The target, a colicin D domain-containing protein from Actinomycetes (possibly a single domain of it): MHAADFGVSGPYNKANGQAFIGAVERFMKSPGAIQVRGTFRGQDAIHYVDPDTGLHASFAANGPSVGEYLGGWKSGGDQLTYLLQQGKL

The starting binder, an antibody Fv: VH: QVQLVQSGAEVKKPGSSVKVSCKVSGGSISNYWINWVRQAPGQGLEWMGRIYAKYDSTNYAQKFQGRVTITADESTSTAYMELSSLRSEDTAVYYCARVQSRRKLSIWGQGTMVTVSS VL: DIQMTQSPSSLSASVGDRVTITCQASQDISDALNWYQHKPGKAPNLLISDASSLQTGVPSRFSGSGSGTHFTFTISSLQPEDIATYYCQHSFAFYGPTFGQGTKLEIK

Binder residues are marked HC (heavy chain) or LC (light chain), and unmarked residues belong to the target. Numbering is sequential along each chain. All structures are predicted, and outcomes are judged from the modelled interfaces rather than measured.

The site centres on the target's acidic Asp50–Thr53 stretch, the Ser30–Gly32 loop and the strand bearing Ile34, with a helix supplying Leu80 and Leu84. At the start, HC Trp33 lies across Gly32, Ile34, Pro51 and Asp52, and HC Tyr52 and HC Tyr55 also meet Ile34. CDR-H3 sits against Asp52, while CDR-L3 covers Asp50 and the hydrophobic Phe27 and Leu55. Each variant is built on and compared with the best design so far, called the reference.

Here's what LC Ile29Val/Ala93Ser does to this binder: it lowers predicted affinity. In the reference, LC Ala93 in CDR-L3 nestles against Asp50, Thr53 and Leu55, while LC Ile29 in CDR-L1 has no consistent contact. The variant cannot be placed reliably on the target, and the loss cannot be assigned to either replacement.

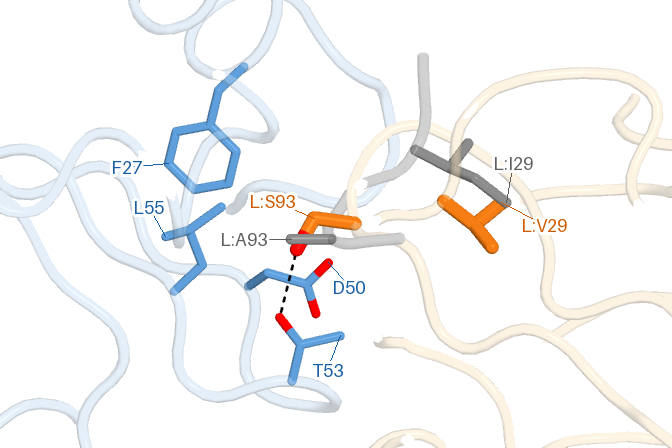
LC Ile29Val/Ala93Ser, with old side chains in gray, new ones in orange, and target Phe27, Asp50, Thr53 and Leu55 in blue. Dashes in these pictures mark polar contacts in a single prediction; only those that persist from model to model count as bonds in the text.

With HC Gln100Asp in place, the binder appears in the model to outbind the reference. Neither side chain at this CDR-H3 position contacts the target consistently. Nearby, however, HC Arg103 takes over from HC Arg102, hydrogen-bonding to the Pro51 backbone and lying against Asp52 and Leu80. The new carboxylate may act indirectly, by reorganising this basic loop. HC Asp100 is carried forward.

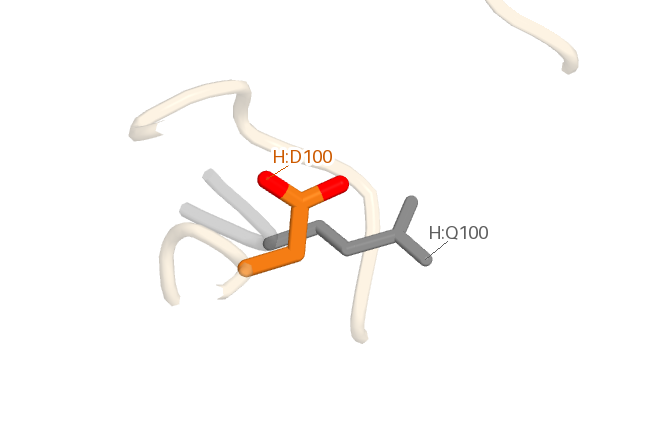
HC Gln100Asp, with no target residue near enough to be drawn.

The pair HC Trp33Gln/LC Phe92Leu seems to hurt predicted binding severely. HC Trp33 in CDR-H1 spans Gly32, Ile34, Pro51 and Asp52, and LC Phe92 in CDR-L3 rests on Asp5 and Phe6. No dependable complex emerges for the variant. Glutamine plausibly cannot cover the surface that a broad indole ring does, though the light-chain replacement may contribute too.

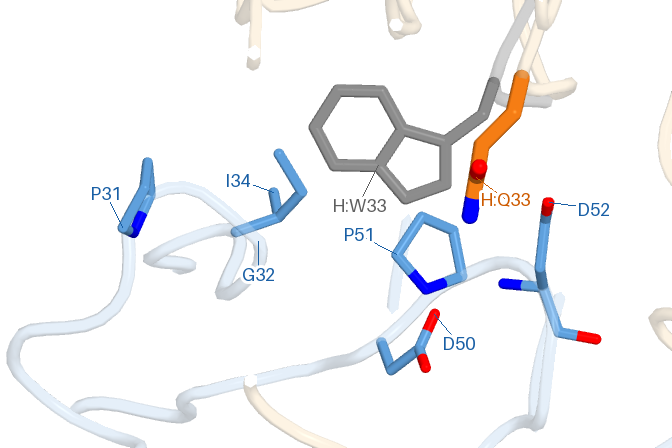
HC Trp33Gln laid onto the reference pose, among target Pro31, Gly32, Ile34, Asp50, Pro51 and Asp52.

According to the prediction, HC Asn31Leu/LC Ala93Ser makes the binder worse at holding the target. HC Leu31 in CDR-H1 keeps the asparagine's contact with Leu84 and adds Gln85. LC Ser93 retains Asp50 but gives up Thr53 and Leu55, and its neighbour LC Phe94 loses Ala33, Val49 and a backbone hydrogen bond to Asp50. A looser CDR-L3 may outweigh the extra contact on the helix.

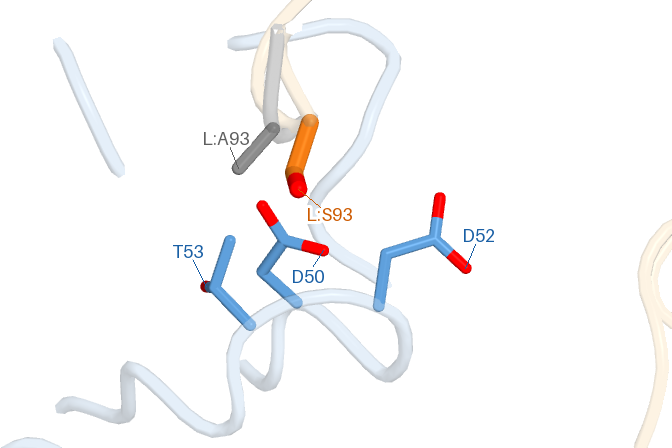
LC Ala93Ser beside target Asp50, Asp52 and Thr53, with the old binder laid onto the new pose.

The HC Ala53Pro/Ser101Gly variant, set against the reference, is predicted to be a much weaker binder. Neither original residue holds a steady contact, and the variant has no trustworthy pose, so contacts do not explain the result. Proline restricts the backbone and glycine frees it, which could disturb CDR-H2 and CDR-H3 respectively.

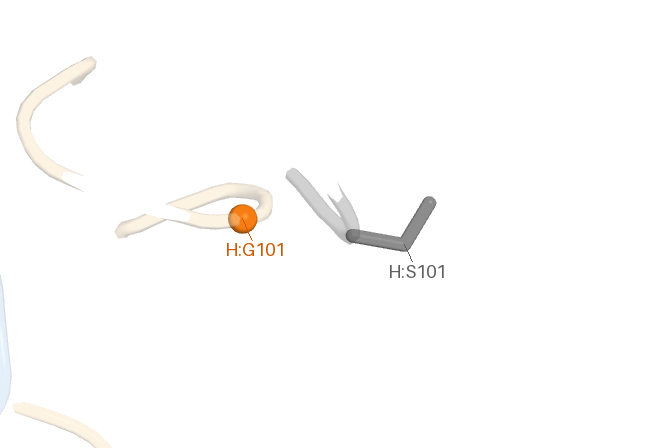
HC Ser101Gly, with no target residue within drawing distance.

Here's what HC Asn31Leu does on its own: it sharply lowers predicted affinity. The asparagine lies against Leu84, a seemingly natural partner for leucine, yet the model no longer settles on a binding mode. The loss is larger than when LC Ala93Ser accompanies it, which cautions against blaming that earlier result on the serine.

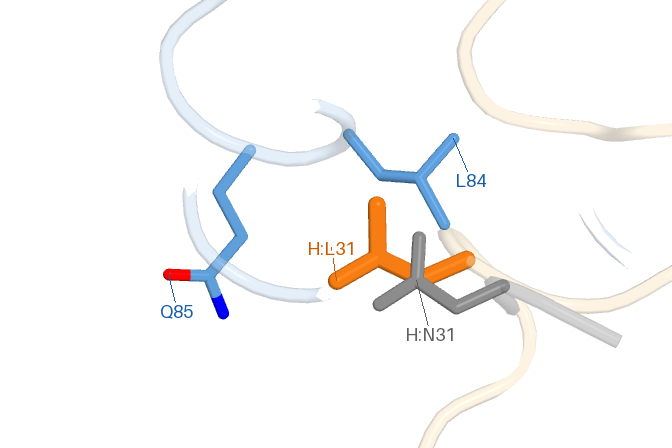
HC Asn31Leu next to target Leu84 and Gln85.

With LC Phe94Lys in place, the modelled binder appears to fall far short of the reference. The CDR-L3 phenylalanine sits among Phe6, Phe27, Ala33, Val49 and Leu55, and also meets Asp50, to which its backbone hydrogen-bonds. The lysine variant finds no convincing position. Burying a charge in such hydrophobic surroundings is probably costly, even with an aspartate nearby.

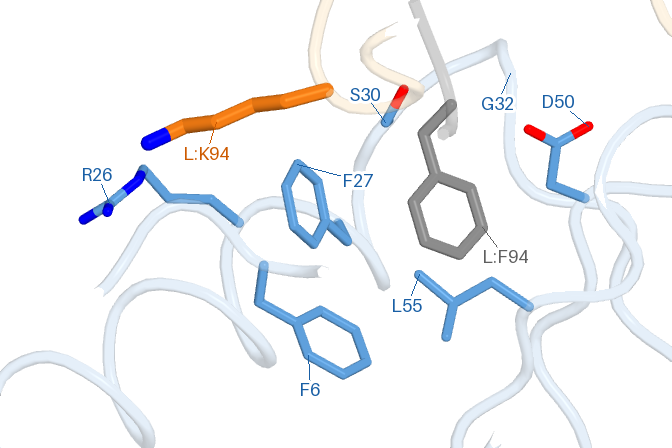
LC Phe94Lys laid onto the reference pose, with target Phe6, Arg26, Phe27, Asp50 and Leu55.

HC Tyr52Val/Thr58Met seems to hurt binding in the prediction. Both positions are in CDR-H2. HC Val52 still meets Ile34 but lacks the tyrosine's reach to Pro51, and HC Met58, like the threonine, only grazes Pro31. Elsewhere, HC Tyr55 replaces HC Lys54 in bonding to the Leu84 backbone, HC Trp33 gains a hydrogen bond to Asp50, and HC Arg103 loses its bond to Pro51. A poorer grip around Pro51 is a possible cause.

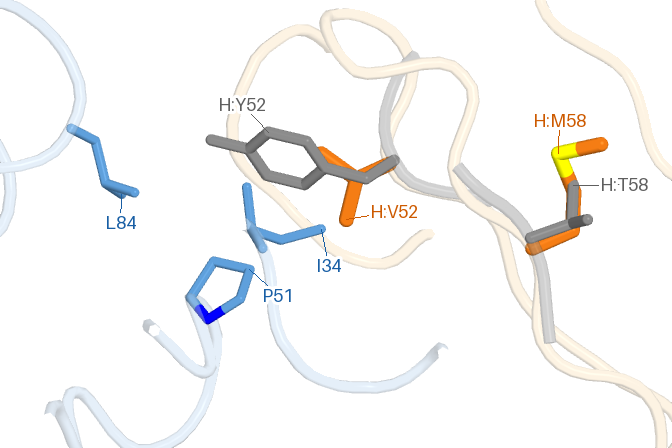
HC Tyr52Val/Thr58Met with target Ile34, Pro51 and Leu84.

According to the prediction, HC Arg103Tyr/LC Ser30Ile leaves the binder far less able to hold the target. HC Arg103 bonds to the Pro51 backbone and lies against Asp52 and Leu80, whereas LC Ser30 in CDR-L1 just brushes Ala4. The variant's placement is uncertain. Removing a positive charge beside Asp52 could be responsible, but the two replacements are not separated.

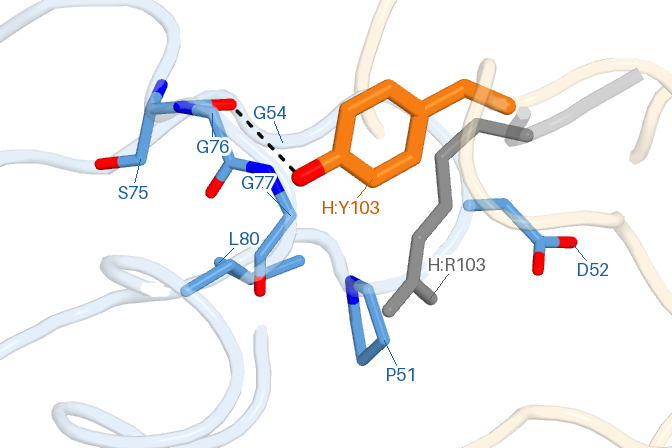
HC Arg103Tyr near target Pro51, Asp52, Gly54, Ser75–Gly77 and Leu80.

The LC Phe94Ser variant, set against the reference, is a weaker binder in the model. Serine keeps Phe27 and the backbone bond to Asp50, and adds a side-chain hydrogen bond to Asp50 and a main-chain one with Gly32. It loses Phe6, Ala33, Val49 and Leu55, while LC Ala93 comes away from Asp50 and Thr53. In this setting, the new polar contacts apparently do not repay the lost packing.

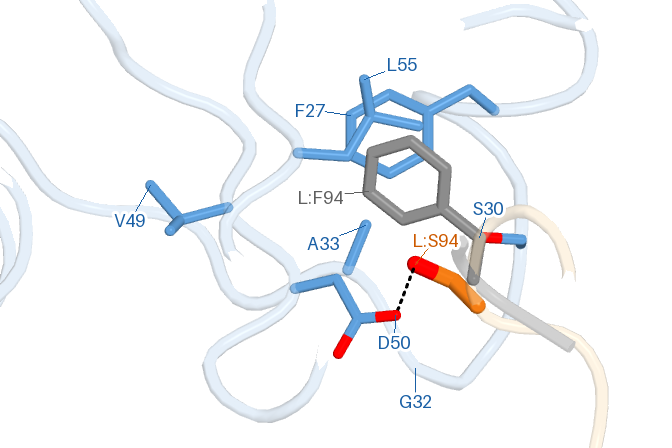
LC Phe94Ser among target Phe27, Gly32, Ala33, Val49, Asp50 and Leu55.

HC Asn35Tyr/LC Asp28Thr seems to do great harm to predicted binding. HC Asn35 in CDR-H1 only skims Asp52, as LC Asp28 in CDR-L1 does Ser9, and the variant yields no reliable complex. Such marginal contacts do not account for the loss, although tyrosine may be too bulky for the asparagine's place.

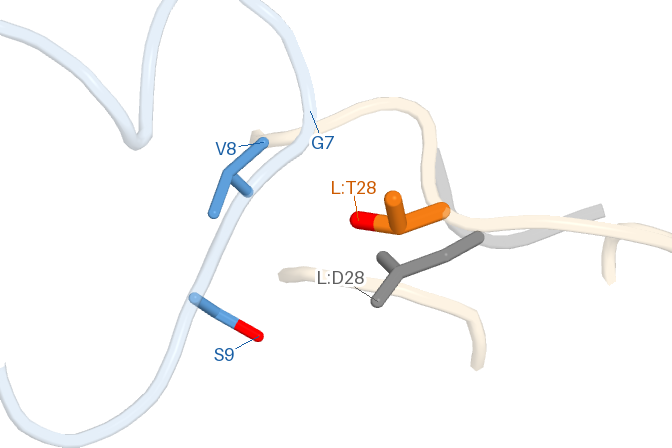
LC Asp28Thr alongside target Gly7, Val8 and Ser9.

Here's what LC Ala93Ser/Gly96Leu does to this binder: it raises predicted affinity. Where alanine offered only packing, LC Ser93 hydrogen-bonds to Asp50 and Thr53 and touches Phe27. LC Leu96, also in CDR-L3, rests on Pro31, whereas the glycine had no regular partner. HC Trp33 gains a hydrogen bond to the Gly32 backbone and HC Asn35 one to Asp52, while LC Phe94 trades Ala33, Val49 and its Asp50 bond for Ala23. The leucine may seat the loop so that the hydroxyl finds its partners, though it is not tested alone. Both replacements join the reference.

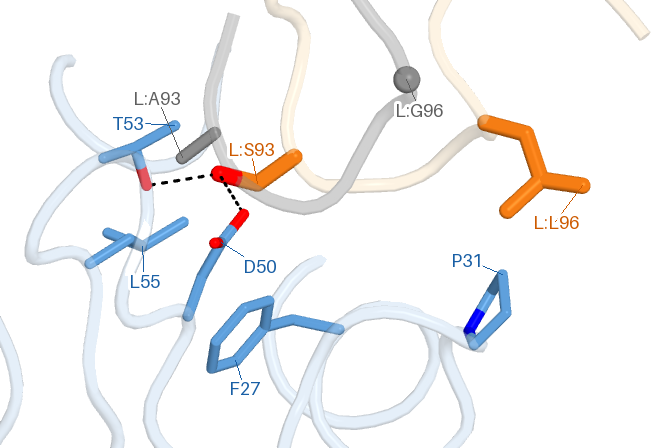
LC Ala93Ser/Gly96Leu with target Phe27, Pro31, Asp50, Thr53 and Leu55.

With HC Trp33Lys/Val99His in place, the binder is predicted to underperform the reference by a wide margin. The pair removes both the indole covering Gly32, Ile34, Pro51 and Asp52 and the CDR-H3 valine that abuts Asp52. No credible pose remains. As with glutamine, loss of the aromatic surface is a likely factor, but again a second replacement clouds the attribution.

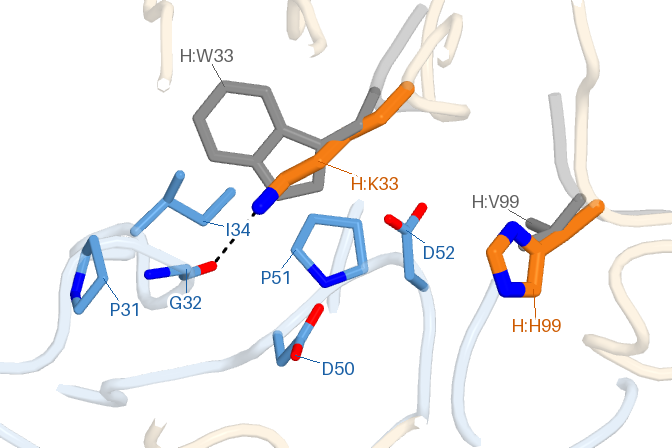
HC Trp33Lys/Val99His facing target Pro31, Gly32, Ile34, Asp50, Pro51 and Asp52.

LC Ser93Lys seems to hurt modelled binding badly. The serine's hydrogen bonds to Asp50 and Thr53 disappear, and the lysine finds no lasting contact. CDR-H2 picks up Val36 and Gln85, but HC Trp33 loses Asp52 and its bond to Gly32. Although its charge complements Asp50, lysine is probably too long for this spot.

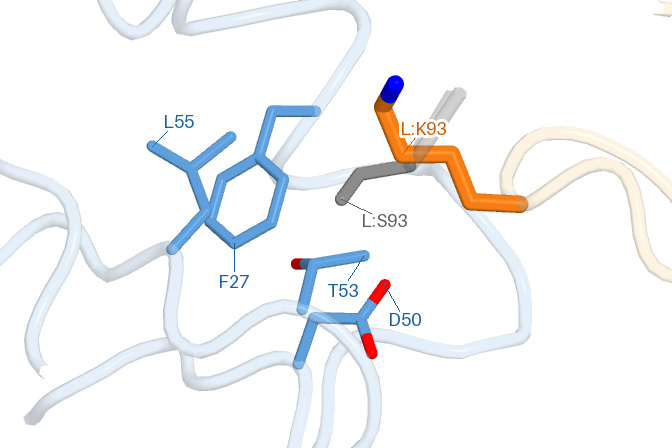
LC Ser93Lys beside target Phe27, Asp50, Thr53 and Leu55.

According to the prediction, LC Ser30Met makes the binder much worse at holding the target. Serine hardly reaches Ala4, whereas methionine lies against Asp5 and Gly7. The LC Ser93 backbone gains a hydrogen bond to the target's Ser30, and HC Val99 loses Asp52. These changes do not readily explain so large a drop, and they show that added contact need not mean a better design.

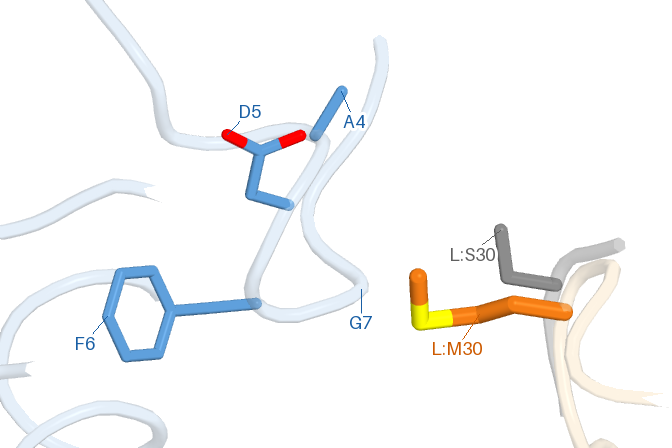
LC Ser30Met near target Ala4, Asp5, Phe6 and Gly7.

The HC Arg50Lys variant, set against the reference, is computed to be a far weaker binder. This CDR-H2 arginine lightly touches Pro31, Gly32 and Asp52, and lysine no longer reaches Asp52. Hydrogen bonds to the target backbone vanish elsewhere: HC Lys54 to Leu84, HC Asn59 to Pro31 and HC Arg103 to Pro51. Since charge is conserved, the guanidinium group's shape and reach may help organise the surrounding loops.

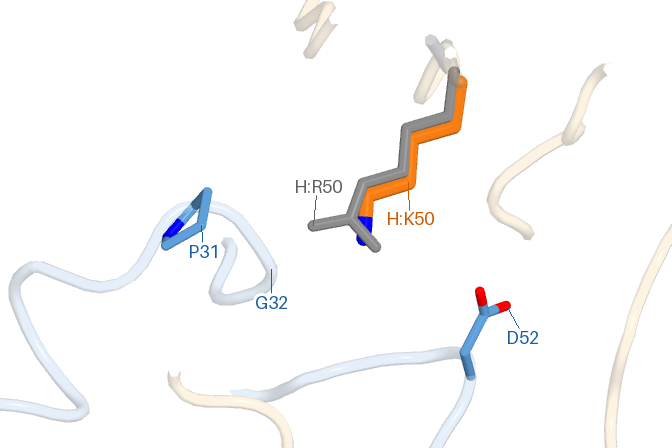
HC Arg50Lys with target Pro31, Gly32 and Asp52.

Here's what HC Asn31Ser/LC Phe94Ile does: it greatly lowers predicted affinity. HC Ser31 exchanges packing against Leu84 for glancing contact with Pro51, Leu84 and Gln85. LC Ile94 retains Arg26 and Phe27 but loses Phe6 and Ala23, and HC Trp33 drops its bond to Gly32. Packing thins at both positions, apparently with nothing to compensate.

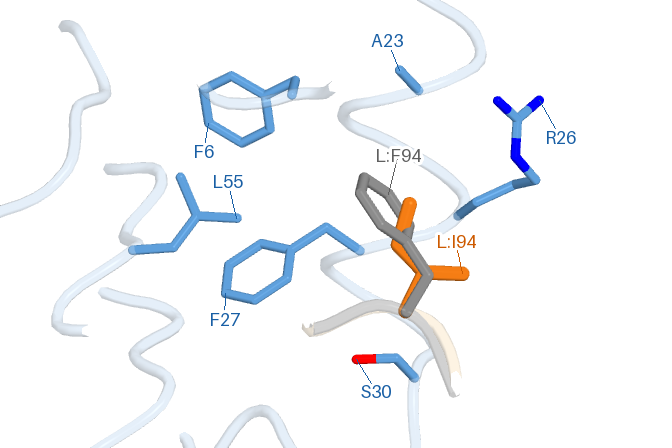
LC Phe94Ile among target Phe6, Ala23, Arg26, Phe27, Ser30 and Leu55.

With HC Asn31Leu/LC Phe94Ser in place, the binder appears in the prediction to outbind the reference. The pose shifts. LC Ser94 leaves the phenylalanine's patch of Phe6, Ala23, Arg26 and Phe27 and merely brushes the target's Ser30 and Pro31, while HC Leu31 adds Gln85 to its Leu84 contact. HC Lys54 also meets Gln85, and HC Tyr55 gains Val36 and a hydrogen bond to the Leu84 backbone. In exchange, HC Trp33 loses Asp52 and its Gly32 bond, and HC Asn35 its bond to Asp52. Each replacement alone lowers predicted binding on an earlier reference, so the gain may depend on their pairing, on the remodelled CDR-L3, or on both. The pair is kept.

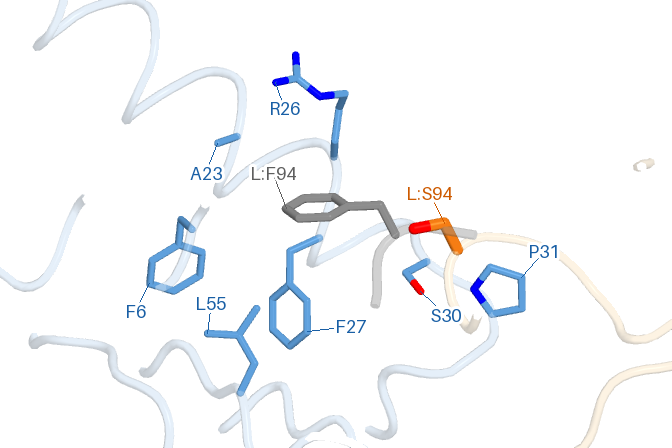
LC Phe94Ser with target Phe6, Ala23, Arg26, Phe27, Ser30 and Pro31.

The best design overall carries HC Asn31Leu/Gln100Asp and LC Ala93Ser/Phe94Ser/Gly96Leu. Its interface is modelled with confidence, and it is predicted to bind far better than the starting Fv.

Its sequence: VH: QVQLVQSGAEVKKPGSSVKVSCKVSGGSISLYWINWVRQAPGQGLEWMGRIYAKYDSTNYAQKFQGRVTITADESTSTAYMELSSLRSEDTAVYYCARVDSRRKLSIWGQGTMVTVSS VL: DIQMTQSPSSLSASVGDRVTITCQASQDISDALNWYQHKPGKAPNLLISDASSLQTGVPSRFSGSGSGTHFTFTISSLQPEDIATYYCQHSFSSYLPTFGQGTKLEIK

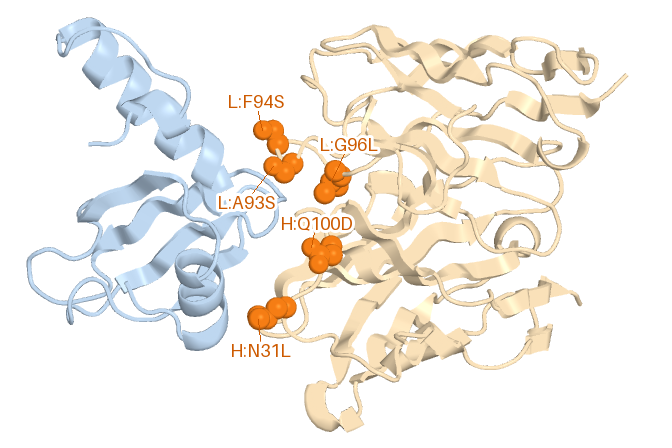
The whole final complex, with the target in pale blue, the binder in pale orange and side chains that differ from the start as orange spheres.

Against this target, the predictions favor aromatic cover for Ile34 and its surroundings, supplied by HC Trp33, HC Tyr52 and HC Tyr55. In CDR-L3 they favor a small hydrogen-bonding residue facing Asp50, LC Ser93, together with a hydrophobic one on Pro31, LC Leu96. CDR-H3 fares better with HC Asp100, apparently indirectly, and presents an arginine to Asp52 and Leu80, which is HC Arg102 in the final pose. The helix at Leu84 and Gln85 is held by HC Leu31, HC Lys54 and HC Tyr55, but that leucine is favored only alongside LC Ser94 in the remodelled CDR-L3. In the other combinations tried, HC Asn31 and LC Phe94 do better.

The predictions argue against lysine at LC 93, LC 94 or HC 50, despite the nearby aspartates, and against methionine at LC 30. With less certainty, because the replacements come in pairs, they also discourage removing the aromatic rings at HC 33 and HC 52, adding bulk at HC 35, and placing proline at HC 53 or glycine at HC 101.